# Swapping side chains on a nanobody against a DtxR family repressor

The starting design is a 121-residue nanobody (VHH) that sets all three CDR loops against a mostly helical surface of its target, an iron (metal) dependent repressor of the DtxR family from Sharpea.

Target, possibly one domain of the protein: MEERHLTESEEDYLESVLMITKEKGVCHSVDIVNHLQHRKSSVSVALSKLEEKGYLRKEGRDIILSDAGMKAAMHVYERHLFFKNTLMELGIDENQAEEEACAIEHDISDDTFRRIQARVQELRGEQ

Starting nanobody: QVQLQESGGGLVQAGGSLRLSCAASRSFSDVFFINWYRQPPGMQRELVATIIGRSTTTYADSVKGRFTISRDRARNTVYLQMNSLKPEDTGVYYCNAEEFNGAEPKFEDYWGQGTQVTVSS

Predicted structure:
Amino acid sequence: MEERHLTESEEDYLESVLMITKEKGVCHSVDIVNHLQHRKSSVSVALSKLEEKGYLRKEGRDIILSDAGMKAAMHVYERHLFFKNTLMELGIDENQAEEEACAIEHDISDDTFRRIQARVQELRGEQ
Amino acid sequence: QVQLQESGGGLVQAGGSLRLSCAASRSFSDVFFINWYRQPPGMQRELVATIIGRSTTTYADSVKGRFTISRDRARNTVYLQMNSLKPEDTGVYYCNAEEFNGAEPKFEDYWGQGTQVTVSS
């Protein structure tokens, strides 16, 4: 199987770029520093490695997801929101749901995620 | 460019149901957000429901359990099933799509013209 595995940290960075771009229209490294609360030097290293892997590019100060980067970021974001919202519906407070969604979203296969998602949607009456 | 067209609005009694449709002029990229907004009389437009990515859905608290957003990928159409309608659900309902274009570092917004939903007591 030829696919590039992204680390949990790398997925979080890509998701952050997506969320910031959606919210602000543009993403700069300082936005990521503020969003993830990581050191500026750590953010710089992570962005350079993701650029080298082809998931994003830098144009001046702008950090821009590639098509591959957007696909990876959306995959993580979709899982994140699904688990966070599902946990909150079960009565878990938002902070705990956020923390636990982050932990779960990286550790399950896509097949498992889709099966869970389909079953939950059925129980909610969504189709 | 994407053109969106809503349909399915109308007059319905409280407790009734309607299904809104939003037809898109073409298939989107792999990454997009499709939203339903509504604008009650004399009020600002508010988000009602969203599909994110393949099939993840979110809802405003005021409509959870009553409204269901869904899509038919083959028809490039998104639906909003609205059950147990209340007079406060009255308003113009808008379909909105957000598409990412890698050539420009931003999401592009597309809006339909809106469809009127009126819920009488």

Every structure and binding outcome here is a computational prediction, and none comes from an assay. Numbering runs sequentially along each chain rather than following an antibody scheme.

In CDR1, Val31 and Phe33 cover the target's Lys22, Met70, Met74 and Tyr77. In CDR2, Ile52 rests on target Tyr77 and Leu81, while residues 54 to 56 hydrogen bond with target Glu78, Gln117 and Gln121. CDR3 adds a salt bridge from Glu98 to target Lys22 and packs through its own Phe100, Pro105 and Phe107.

## Trial 1: Phe100Tyr

Phe100 in CDR3 lies against target Met70. Carrying Phe100Tyr, the binder is predicted to improve on the starting design, and it becomes the running best. Tyrosine keeps the Met70 contact. Its hydroxyl may suit the nearby polar backbone, but no new contact explains the gain at this stage.

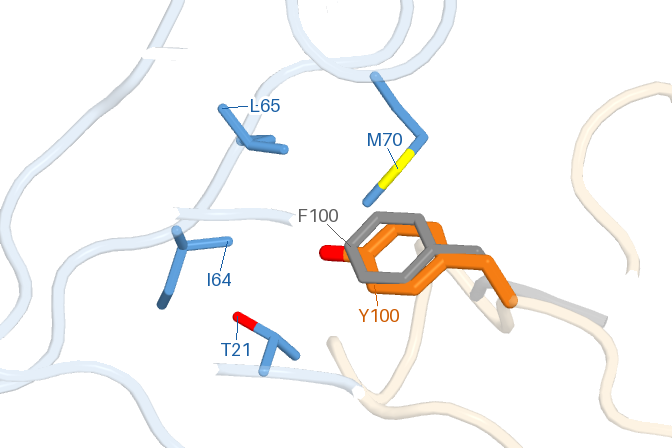
Phe100Tyr, with the old side chain gray, the new one orange, and target Thr21, Ile64, Leu65 and Met70 blue. Here and below, any dashes link polar atoms that lie close in one sampled model; some don't hold up in repeat predictions, and the text doesn't count them.

## Trial 2: Thr56Val

Thr56 in CDR2 hydrogen bonds to target Glu78 and Gln117 and presses against Glu78, Leu81 and Phe82. The Thr56Val variant is predicted to bind about as well, so threonine stays. Valine, similar in shape but without a hydroxyl, retains only the Glu78 packing. New contacts elsewhere, including a salt bridge from binder Lys64 to target Glu89, may offset the loss.

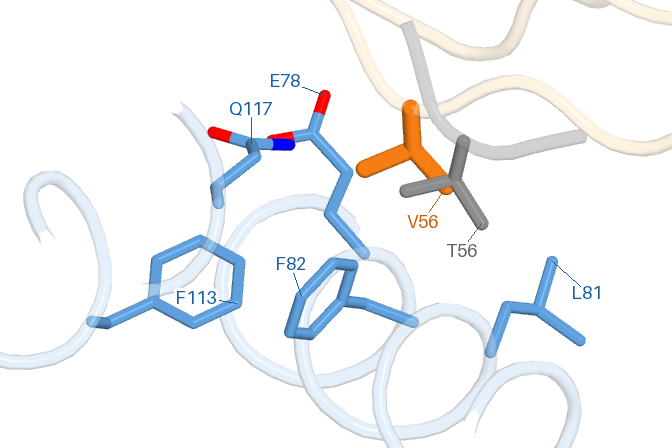
Thr56Val with target Glu78, Leu81, Phe82 and Gln117.

## Trial 3: Ile34Met

Ile34 in CDR1 has no consistent contact with the target. For Ile34Met, the computed verdict is neutral, and the swap is not kept. Methionine does not engage the target either, which probably explains the indifference.

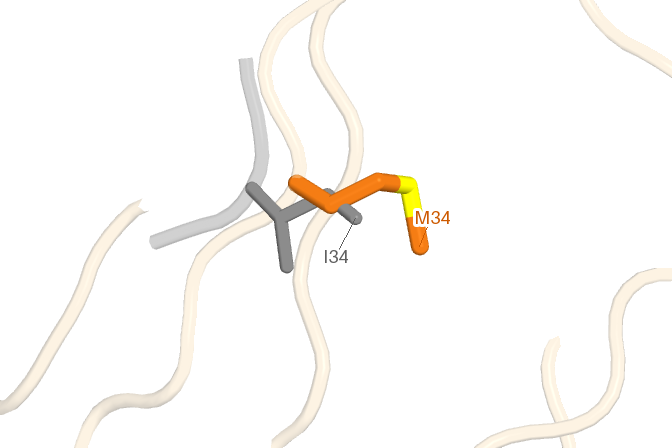
Ile34Met, with no target residue close enough to draw.

## Trial 4: Gly53Phe

Gly53 in CDR2 only grazes target Met74 and Glu78. Gly53Phe makes essentially no difference to predicted complex formation, so glycine stays. The ring packs against both residues and target His75, while binder Phe32 replaces Val31 on the target's methionines. Extra contacts need not help, perhaps because the loops rearrange to accommodate them.

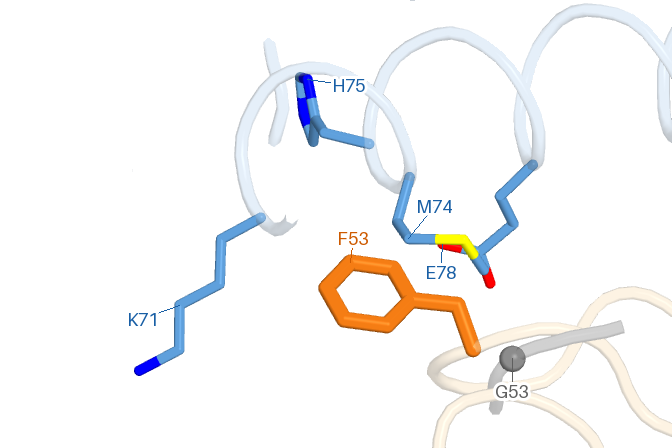
Gly53Phe with target Lys71, Met74, His75 and Glu78.

## Trial 5: Glu98Ile

Glu98 in CDR3 forms a salt bridge with target Lys22. With Glu98Ile, the binder is severely impaired in predicted binding relative to the running best, and the swap is dropped. The variant cannot be placed reliably on the target, so its contacts are unknown. Losing the partner for the lysine's positive charge is a plausible cause.

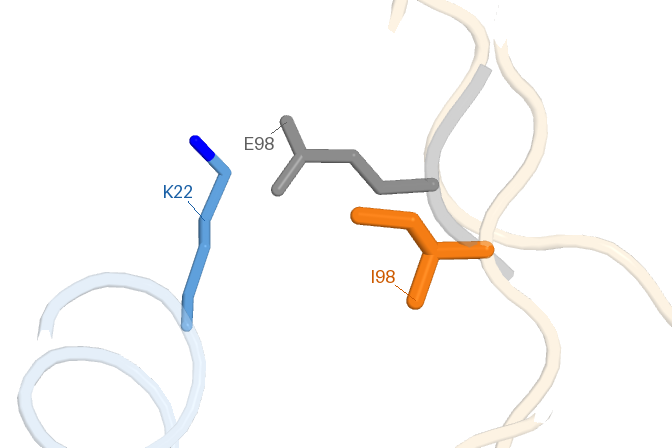
Glu98Ile with target Lys22.

## Trial 6: Thr56Leu

Binder Thr56 offers both packing and hydrogen bonds, the latter to target Glu78 and Gln117. The Thr56Leu variant is predicted to bind worse and is set aside. Leucine preserves the packing on target Glu78, Leu81 and Phe82 but loses the hydrogen bonds, suggesting that hydrophobic contact alone does not replace them.

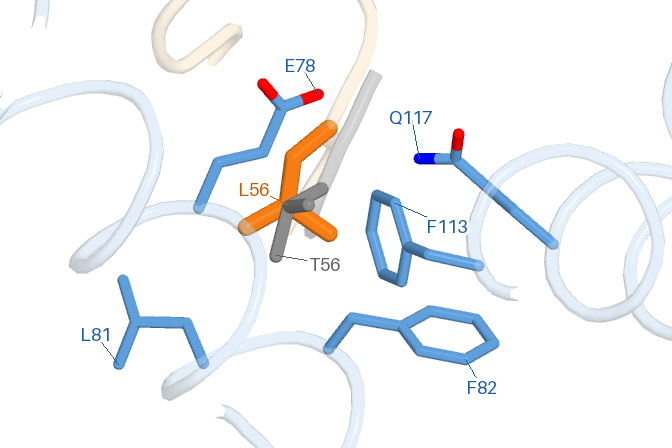
Thr56Leu with target Glu78, Leu81, Phe82 and Gln117.

## Trial 7: Ile52Met

Ile52 in CDR2 rests on target Tyr77 and Leu81. For Ile52Met, the computed verdict is favorable, and the swap joins Tyr100 in the running best. Methionine holds both contacts and also reaches target Met74, probably because a longer, unbranched chain follows the helix surface more easily. Elsewhere, binder Tyr100 picks up target Leu65, and binder Thr56 loses target Phe82.

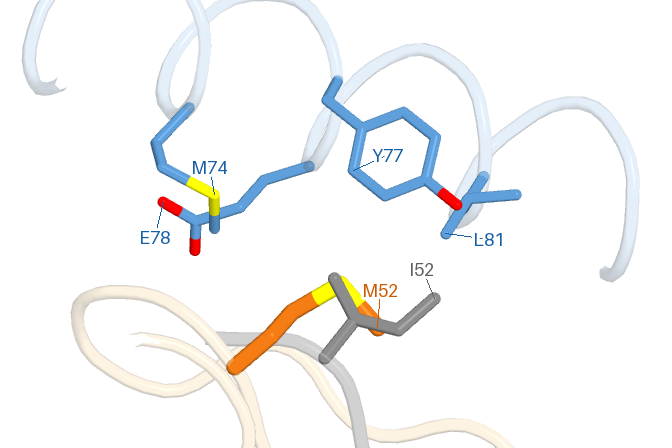
Ile52Met with target Met74, Tyr77, Glu78 and Leu81.

## Trial 8: Phe32Trp

In the running best, Phe32 of CDR1 sits on target Met70 and Met74. The predicted consequence of Phe32Trp for complex formation is a large gain, and the swap is carried forward. Tryptophan keeps both methionines and adds target Lys71, so its broader ring likely covers these long, flexible side chains better. Binder Phe33 and Pro105 also gain target Leu18 and Val26, respectively, although binder Asp30 now sits near the like charge of target Asp67.

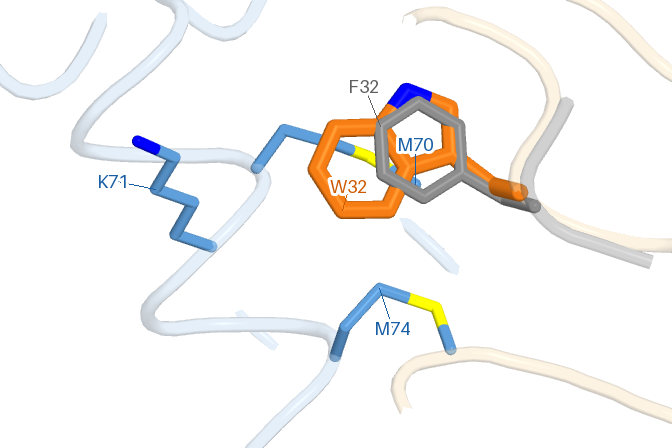
Phe32Trp with target Met70, Lys71 and Met74.

## Trial 9: Thr56Val

With Met52 and Trp32 in place, binder Thr56 still hydrogen bonds to target Glu78 and Gln117 and leans on Glu78. Carrying Thr56Val, this binder is impaired in predicted binding, so threonine stays. Valine touches target Glu78 and Phe82 without hydrogen bonding. No compensating contacts appear elsewhere this time, which may be why a previously neutral swap now costs something.

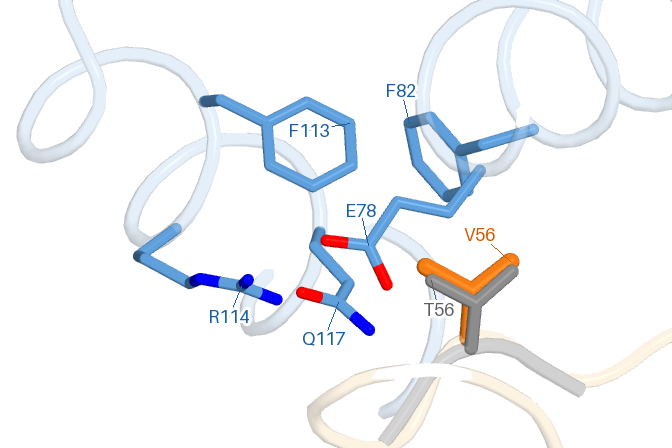
Thr56Val with target Glu78, Phe82, Phe113, Arg114 and Gln117.

## Trial 10: Arg54Gly

Arg54 in CDR2 forms a salt bridge with target Asp110, lies against target Arg114 despite their shared charge, and makes a backbone hydrogen bond to target Glu78. The Arg54Gly variant is expected to bind worse and is not kept. Only the backbone bond survives, and the contacts that binder Phe33 and Pro105 gained in trial 8 disappear. Arginine's salt bridge and packing apparently outweigh the repulsion, and glycine may also loosen the loop.

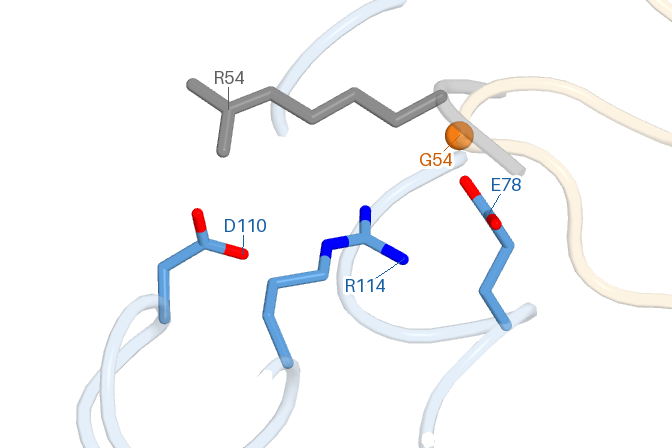
Arg54Gly with target Glu78, Asp110 and Arg114.

## Trial 11: Thr56Trp

Binder Thr56 links target Glu78 and Gln117 through hydrogen bonds. For Thr56Trp, the computed verdict is strongly unfavorable, and the running best stands. No dependable bound arrangement emerges, so the reason is a guess: tryptophan removes the hydroxyl and is probably too bulky for the space between these target helices.

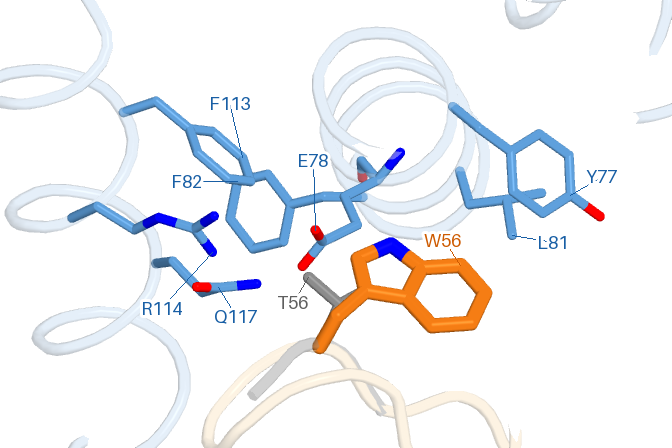
Thr56Trp laid onto the earlier design's pose, with target residues including Glu78, Leu81, Phe82, Phe113 and Gln117.

## Trial 12: Gly53Ser

Binder Gly53 makes only glancing contact with target Met74 and Glu78. The modelled consequence of Gly53Ser for complex formation is a loss, so glycine remains. Serine hydrogen bonds to target Glu78 through both backbone and side chain, but binder Trp32 loses target Met70 and Lys71 as binder Val31 moves onto the methionines. Disturbing the tryptophan may cost more than the new bonds return. Size alone is an unlikely cause, since phenylalanine is tolerated here in the earlier Phe32 design.

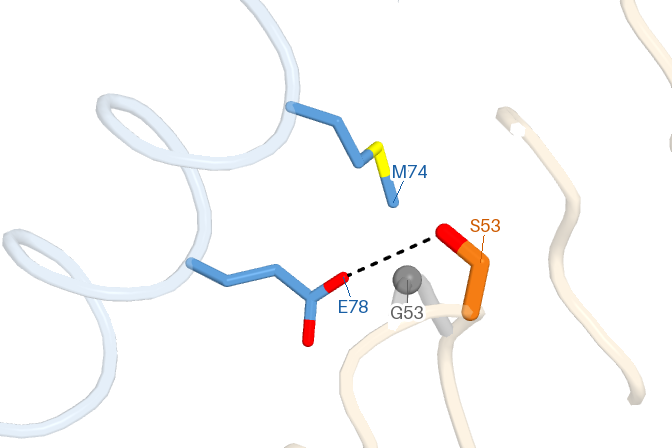
Gly53Ser with target Met74 and Glu78.

## Trial 13: Pro105Gly

Pro105 in CDR3 nestles against target Val26, Asp62 and Ile64. With Pro105Gly, the binder is essentially unchanged in predicted binding, and proline stays. Glycine merely brushes target Thr21, Gly25 and Ile64, and binder Trp32 loses target Lys71. A new backbone hydrogen bond from binder Ala103 to target Arg57 may make up the difference.

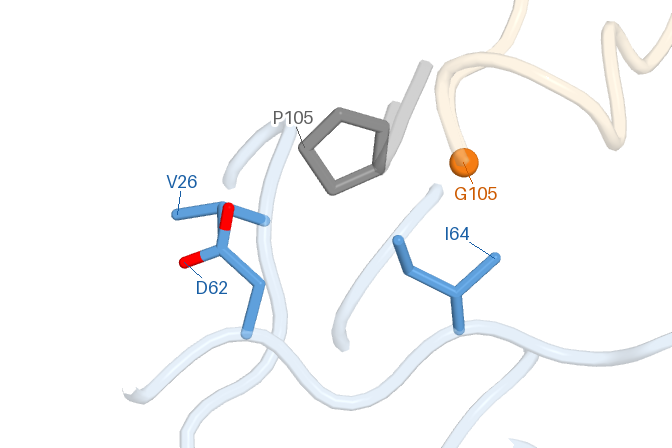
Pro105Gly with target Val26, Asp62 and Ile64.

## Trial 14: Thr56Ile

Binder Thr56 sits against target Glu78, hydrogen bonding to it and to Gln117. The Thr56Ile variant is predicted to bind far worse and is discarded. Isoleucine contacts target Glu78 and Phe82 without those bonds, while binder Phe33 and Pro105 lose target Leu18 and Val26. It branches like threonine, so the likely trouble is the missing hydroxyl combined with extra bulk that shifts the binder.

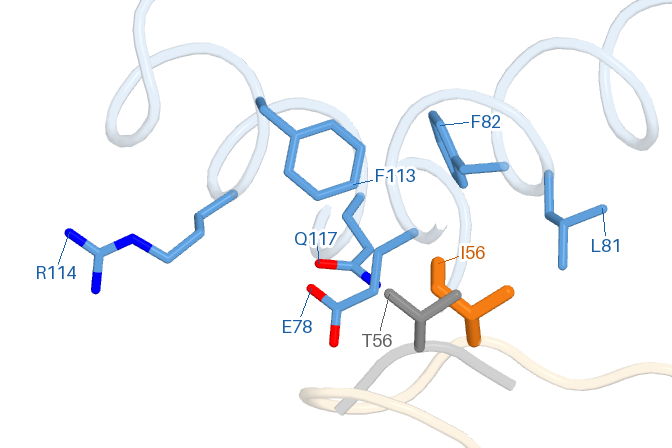
Thr56Ile with target Glu78, Leu81, Phe82 and Gln117.

## Trial 15: Lys106Arg

Lys106 in CDR3 just skims target Thr21 and Gly25. For Lys106Arg, the computed verdict is neutral, and lysine is retained. Arginine makes the same faint contacts, so exchanging one positive side chain for another at this edge probably matters little.

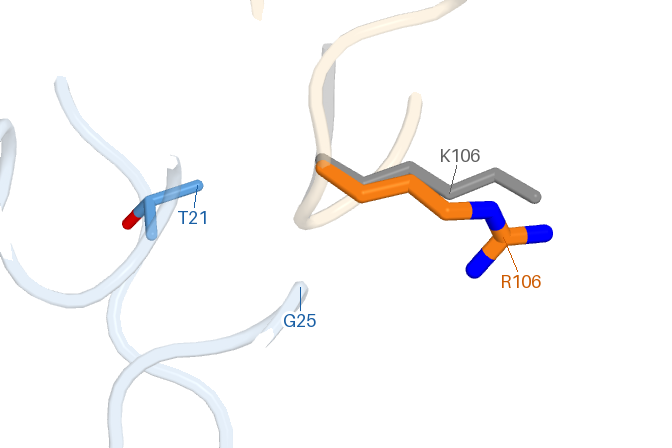
Lys106Arg with target Thr21 and Gly25.

## The overall best design

The best design combines Phe100Tyr, Ile52Met and Phe32Trp. It is predicted to bind far better than the start, and its interface is modelled with confidence.

Final nanobody: QVQLQESGGGLVQAGGSLRLSCAASRSFSDVWFINWYRQPPGMQRELVATIMGRSTTTYADSVKGRFTISRDRARNTVYLQMNSLKPEDTGVYYCNAEEYNGAEPKFEDYWGQGTQVTVSS

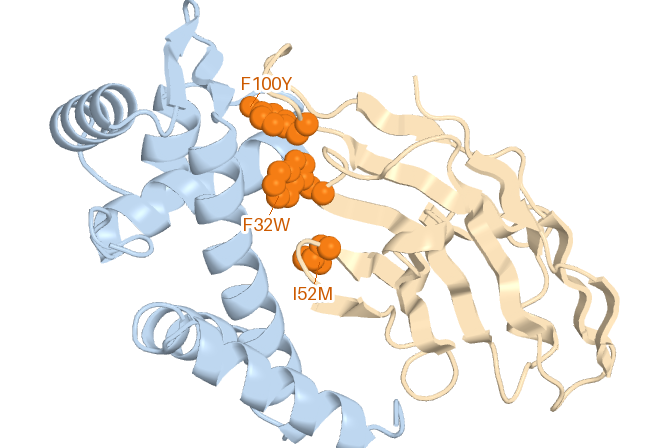
The whole final complex, with the target pale blue, the binder pale orange, and the side chains changed by Phe32Trp, Ile52Met and Phe100Tyr as orange spheres.

## What this target wants from a binder

The predictions favor broad hydrophobic coverage of the target's helical face from Met70 to Leu81. On the binder, that means tryptophan at 32, the largest predicted gain, and flexible methionine at 52. They also favor tyrosine at 100, which in the final model rests on target Met70 and hydrogen bonds to the backbone of target Leu65. Binder Phe33 and Phe107 extend the packing to target Leu18 and Lys22, though neither is tested by a swap.

Around that patch, the predictions favor keeping three polar anchors on the binder: acidic Glu98 for target Lys22, basic Arg54 for target Asp110, and small, hydroxyl-bearing Thr56 for target Glu78 and Gln117. They argue against hydrophobic replacements at 56, where valine is neutral at best and every larger one tried does worse. Binder position 53 is best left as glycine among the options tried, and the swaps at 34, 105 and 106 bring no predicted benefit.